Target, the EfeO-type cupredoxin-like domain-containing protein from an Actinomycetota bacterium: MSKLMGITIYMDINITDKGFQPNNIVIEPSEHVIWHNNDNRPHTVSASDGHSFDSAEIAPGTSFELDLRQKGIYGYYDRLNPELQGELSIENIPATD

Starting nanobody (each chain is numbered sequentially): QVQLVESGGGLVQAGGSLRLSCAASGSTFILFYMGWYRQAPGKQRDFLAVIGVRGGKSYADSVKGRFTISRDNAKNTAYLQMNSLKVEDTAVYYCAAAEGPDLDDLYWGQGTQVTVSS

All structures and binding outcomes here were predicted from computed models of the interface, and none was measured.

## Round 1: R54M+L103E

R54M+L103E was predicted to destabilize the complex severely relative to the starting design. Binder R54, in CDR2, had rested against target V26 and formed a salt bridge with target E91, while binder L103, in CDR3, had touched target L4. The variant could not be placed reliably on the target. Losing a charge pair and putting a carboxylate beside a leucine were both plausible costs, but their effects could not be separated.

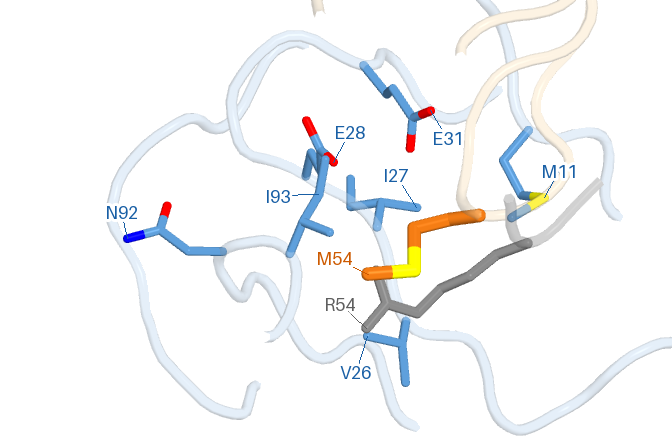
Binder R54M near target V26, E28 and I93, with the old side chain gray, the new one orange and target residues blue. Here and below, any dashes link polar atoms that lie close in one sampled model; some don't hold up in repeat predictions, and the text doesn't count them.

## Round 2: Y33R

Y33R, in CDR1, was predicted to stabilize the complex and became the running best. The tyrosine had contacted target I9 and I93 and hydrogen-bonded to target E31. Arginine kept only I9 of these and formed a salt bridge with target E28, suggesting that a long, positive side chain suited this mixed hydrophobic and acidic surface. Elsewhere, binder L106 gained contact with target L4, and binder S58 stopped packing against target I9.

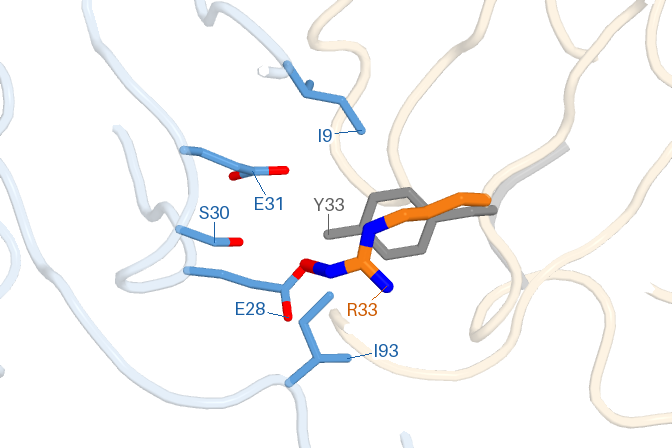
Binder Y33R with target I9, E28, E31 and I93.

## Round 3: R54P

R54P strongly destabilized the modelled complex and was dropped. In the running best, binder R54 still lay against target V26, though without its earlier salt bridge. With proline, no dependable binding mode emerged. Its short ring may have given up that contact while restricting the CDR2 backbone.

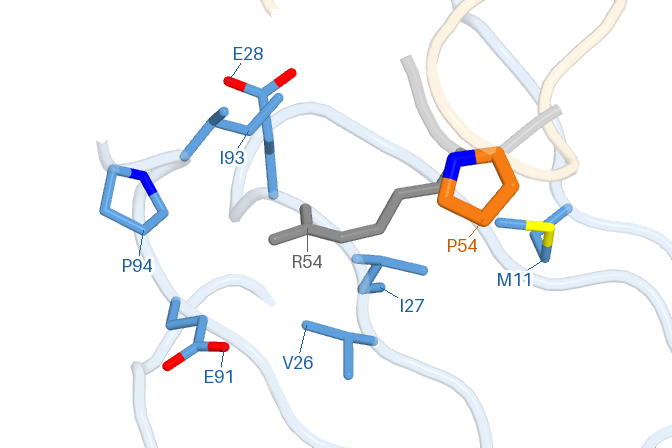
Binder R54P laid onto the earlier design's pose, near target V26, E91 and I93.

## Round 4: G56S

A large destabilization was predicted for G56S, in CDR2, so glycine stayed. Binder G56 had only grazed target I9, Y10 and M11, and the serine variant had no convincing placement. Such light contacts did not explain the loss, though the loop may have needed a backbone shape that glycine adopts more easily.

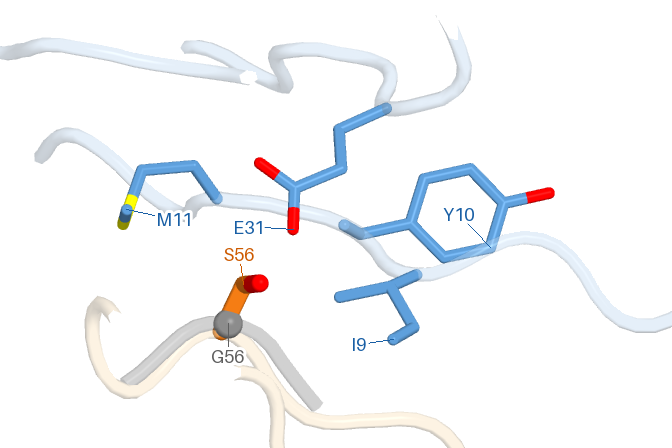
Binder G56S overlaid on the earlier pose, beside target I9, Y10, M11 and E31.

## Round 5: G52V+L106Q

G52V+L106Q was predicted to destabilize the complex greatly and was discarded. Binder G52, in CDR2, had just brushed target I9, and binder L106, in CDR3, had leaned on target L4. The variant's position was too uncertain to assign contacts. Branched valine might have crowded CDR2, or glutamine might have fitted poorly against L4, but neither mutation was tested alone.

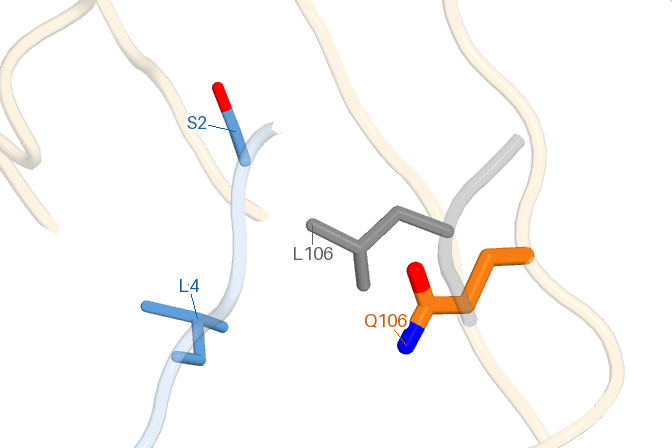
Binder L106Q laid onto the earlier pose, near target S2 and L4.

## Round 6: G52M+P101E

G52M+P101E destabilized the predicted complex, leaving the running best unchanged. Methionine packed against target I9, which glycine had hardly reached. In CDR3, binder P101 had skimmed target E28, whereas glutamate made no lasting contact. The nanobody also shifted, losing the salt bridge from R33 to target E28 and the contacts of V50 with target I9 and V53 with target I93. The new packing apparently did not repay these losses, and either mutation could have caused the shift.

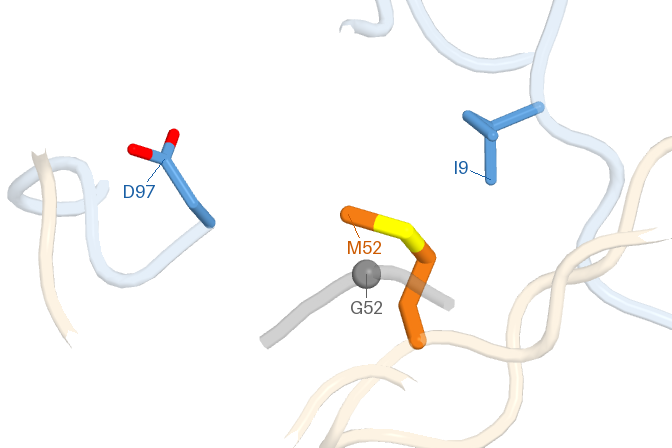
Binder G52M with target I9 and D97.

## Round 7: S58Y

With S58Y, in CDR2, the complex was predicted to be far less stable, and serine was retained. Binder S58 had hydrogen-bonded to the backbone of target T8, and the variant had no trustworthy bound arrangement. Tyrosine also carries a hydroxyl, but its bulky ring probably held that group too far out to make the same bond.

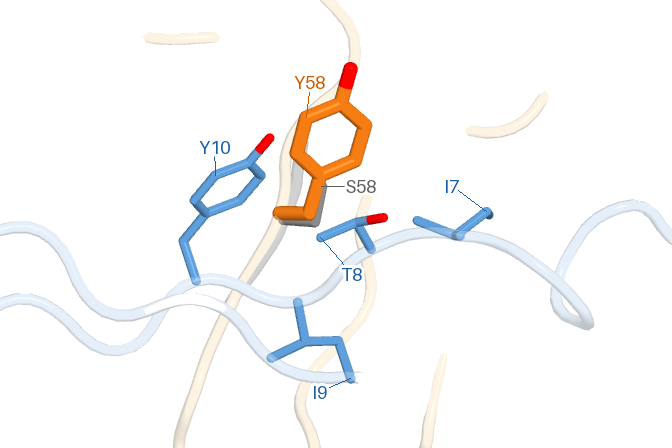
Binder S58Y beside target I7, T8, I9 and Y10.

## Round 8: S58V

S58V was also predicted to destabilize the complex sharply and was not kept. Valine is much closer to serine in size but has no hydroxyl to offer the backbone of target T8, and again no reliable placement resulted. This suggested that tyrosine's bulk was not the whole problem and that the hydrogen bond itself mattered.

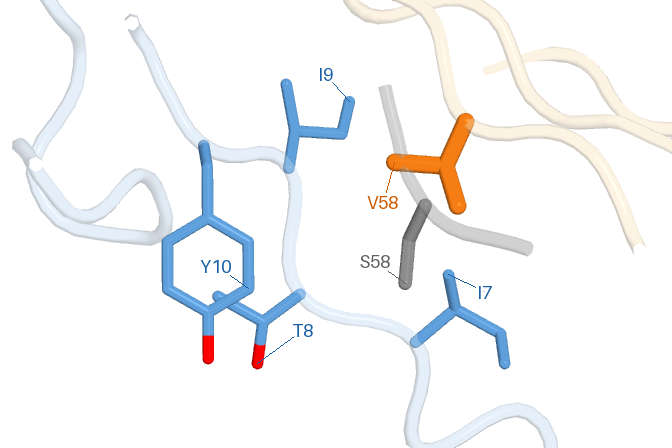
Binder S58V beside target I7, T8, I9 and Y10.

## Round 9: V50R

V50R, in CDR2, heavily destabilized the computed complex and was set aside. Binder V50 had sat against target I9, while the arginine variant could not be positioned with confidence. A long, charged side chain was likely a poor match for this close hydrophobic contact.

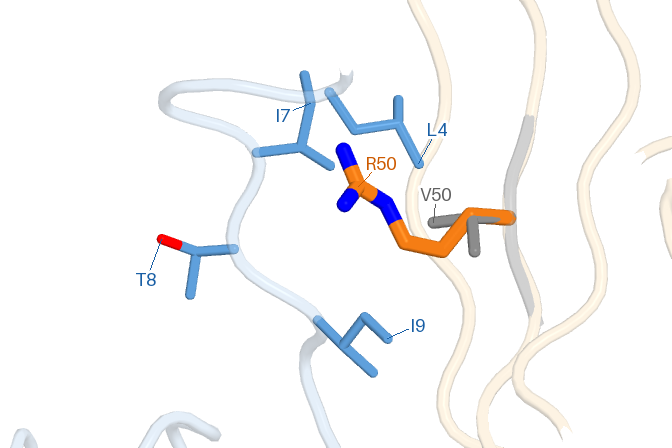
Binder V50R overlaid on the earlier pose, near target L4, I7, T8 and I9.

## Round 10: V53Y+R54Y

V53Y+R54Y was predicted to stabilize the complex greatly, and both CDR2 mutations joined Y33R in the running best. Where binder V53 had contacted target I93, Y53 reached P94 as well. Binder Y54 kept the arginine's contact with target V26, spread over target I27, E28 and I93, and hydrogen-bonded to the backbone of target N92. The broad rings seemed to cover this largely nonpolar patch more fully, although their separate contributions were unknown.

Elsewhere, binder F32 gained contact with target I93, and binder R33 exchanged its salt bridge with target E28 for hydrogen bonds to the backbone of target L4 and I7. Binder L103 lost contact with target L4.

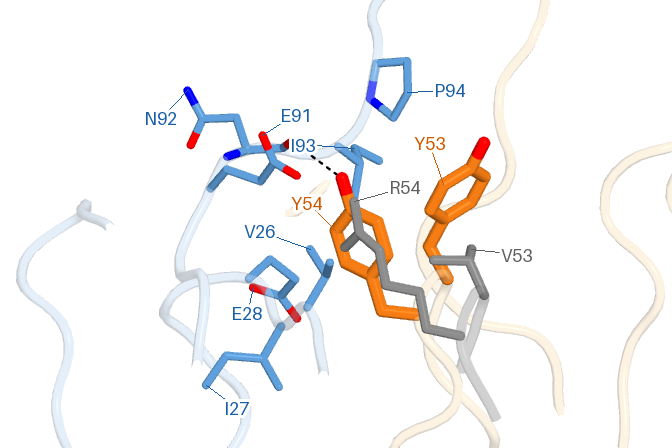
Binder V53Y+R54Y with target V26, I27, E28, N92, I93 and P94.

## Round 11: G52D

The prediction for G52D was a severe destabilization, so glycine remained. Binder G52 had lain at the edge of contact with target I9 and E31, and the variant found no clear binding mode. Aspartate may have been repelled by E31. However, the variants carrying uncharged residues here had also fared badly, so limited room or backbone shape was a possible shared cause.

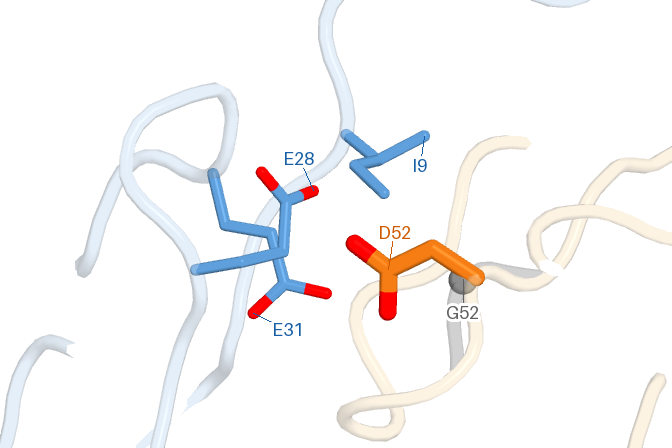
Binder G52D laid onto the earlier pose, near target I9, E28 and E31.

## Round 12: K57R

K57R, in CDR2, left the predicted stability of the complex about the same and was not carried forward. Both residues hydrogen-bonded through their own backbone to that of target Y10. Because this bond did not involve the side chain, swapping one long, positive residue for another presumably mattered little.

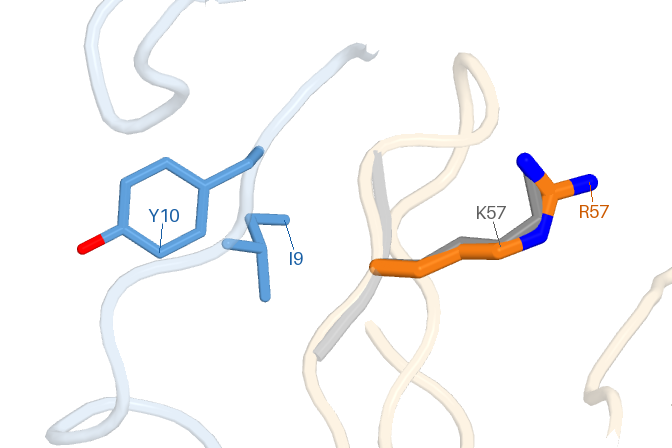
Binder K57R with target I9 and Y10.

## Round 13: F29I+G52K

F29I+G52K was predicted to destabilize the complex by a wide margin, and the running best stood. Binder F29, in CDR1, had made no consistent target contact, and G52 had only lightly touched target I9 and E31. No credible bound structure emerged. Lysine was the likelier culprit, given the other variants at position 52, but an effect of F29I on CDR1 could not be excluded.

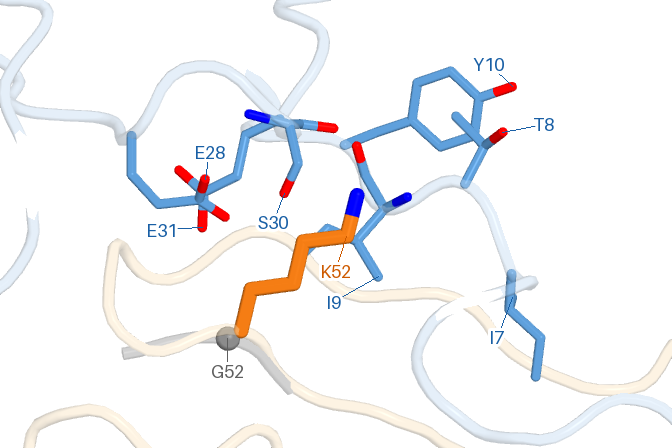
Binder G52K overlaid on the earlier pose, near target I9, E28, S30 and E31.

## Round 14: R33Q+Y54F

R33Q+Y54F made the modelled complex much less stable and was dropped. Binder R33 had hydrogen-bonded to target S30 and the backbone of target L4 and I7, while lying against target L4, M5 and I9. Binder Y54 had combined broad packing with its bond to the backbone of target N92. The variant's placement was unresolved. Glutamine is shorter than arginine and neutral, and phenylalanine lacks tyrosine's hydroxyl, so lost polar contacts at either site could have been responsible.

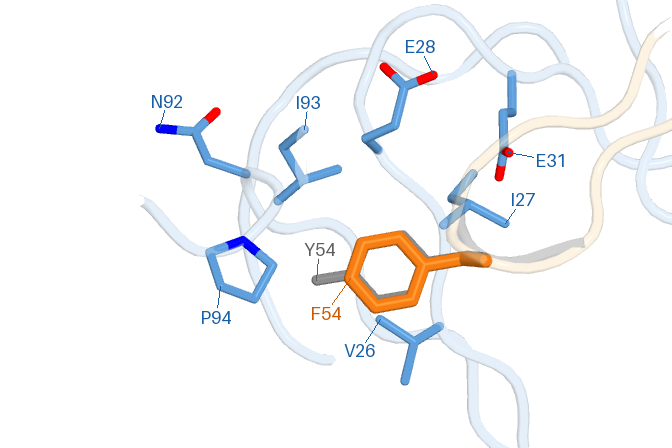
Binder Y54F laid onto the earlier pose, among target V26, I27, E28, N92 and I93.

## Round 15: S58P

S58P was predicted to destabilize the complex drastically, so serine stayed. In the running best, binder S58 bonded to the backbone of target T8 and once more touched target I9. The proline variant could not be placed reliably. With tyrosine and valine also disfavored, the position appeared to need a small hydrogen-bonding side chain.

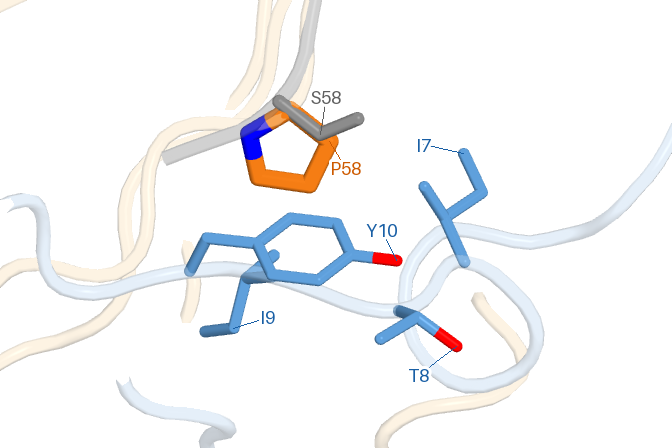
Binder S58P overlaid on the earlier pose, beside target I7, T8, I9 and Y10.

## Round 16: F32V+L106N

F32V+L106N stabilized the predicted complex and entered the running best. In CDR1, binder V32 kept the phenylalanine's contacts with target M5 and I93 but not E28. In CDR3, binder N106 stayed against target L4 and added a hydrogen bond to its backbone, which a leucine side chain cannot make. Binder I30 also gained contact with target I93. The added bond was a plausible benefit, though neither mutation was isolated.

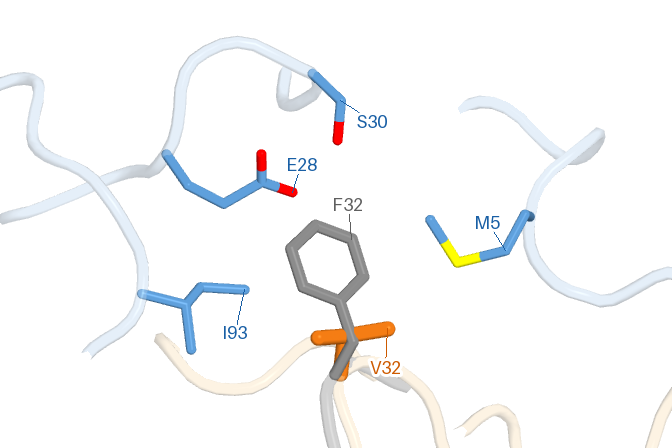
Binder F32V with target M5, E28, S30 and I93.

## Round 17: I30V+L103Y

I30V+L103Y was predicted to stabilize the complex further, and both mutations were kept. Binder I30, in CDR1, had lain along target I93, P94, A95 and T96. Valine gave up P94, reached target D97 and formed a backbone-to-backbone hydrogen bond with A95. At binder position 103, tyrosine only grazed target M5, as leucine had.

Binder F29 also met target A95, binder Y53 hydrogen-bonded to target D97, and binder R33 regained its salt bridge with target E28. The smaller valine may have let CDR1 settle closer to the target's C-terminal tail, but a contribution from L103Y remained possible.

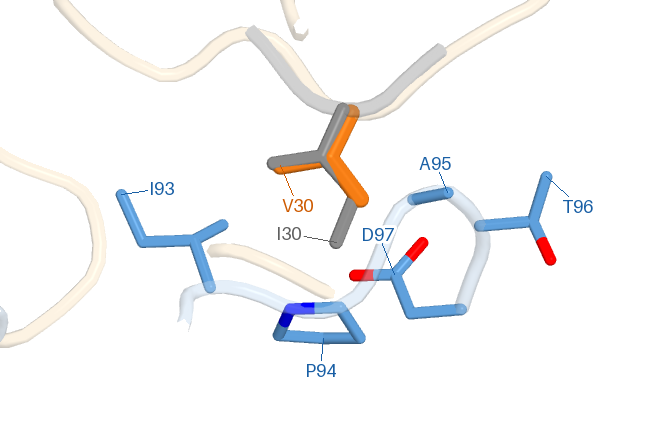
Binder I30V with target I93, P94, A95, T96 and D97.

## The resulting design

The overall best carried I30V+F32V+Y33R+V53Y+R54Y+L103Y+L106N. It was predicted to form a far more stable complex than the starting nanobody, and its interface was modelled with confidence.

Final sequence: QVQLVESGGGLVQAGGSLRLSCAASGSTFVLVRMGWYRQAPGKQRDFLAVIGYYGGKSYADSVKGRFTISRDNAKNTAYLQMNSLKVEDTAVYYCAAAEGPDYDDNYWGQGTQVTVSS

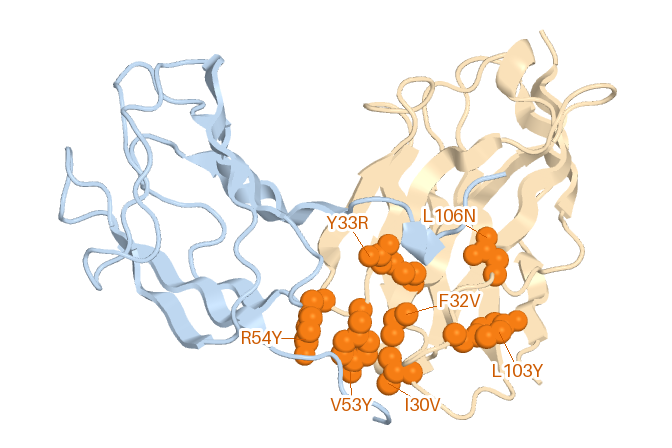
The whole final complex, with the target pale blue, the binder pale orange and side chains that differ from the start as orange spheres.

## What the predictions favored

Against the target's N-terminal segment, the predictions favored hydrophobic packing combined with hydrogen bonds to the backbone. Binder Y37, F47 and V50 together covered target M1, L4, I7 and I9, and binder N106 bonded to the L4 backbone. Arginine at binder position 33 linked this segment to target E28 and S30. Around target V26 and the tail from N92 to D97, the favored designs had tyrosines at binder positions 53 and 54 and compact valines at 30 and 32, all of which arrived in paired mutations.

In CDR2, the predictions favored keeping glycine at 52 and 56, a small hydrophobic residue at 50 and serine at 58, while 57 accepted lysine or arginine. The changes to avoid were adding side chains at those glycines, placing arginine at 50 or proline at 54, replacing S58, and stripping polar groups from R33 and Y54 together.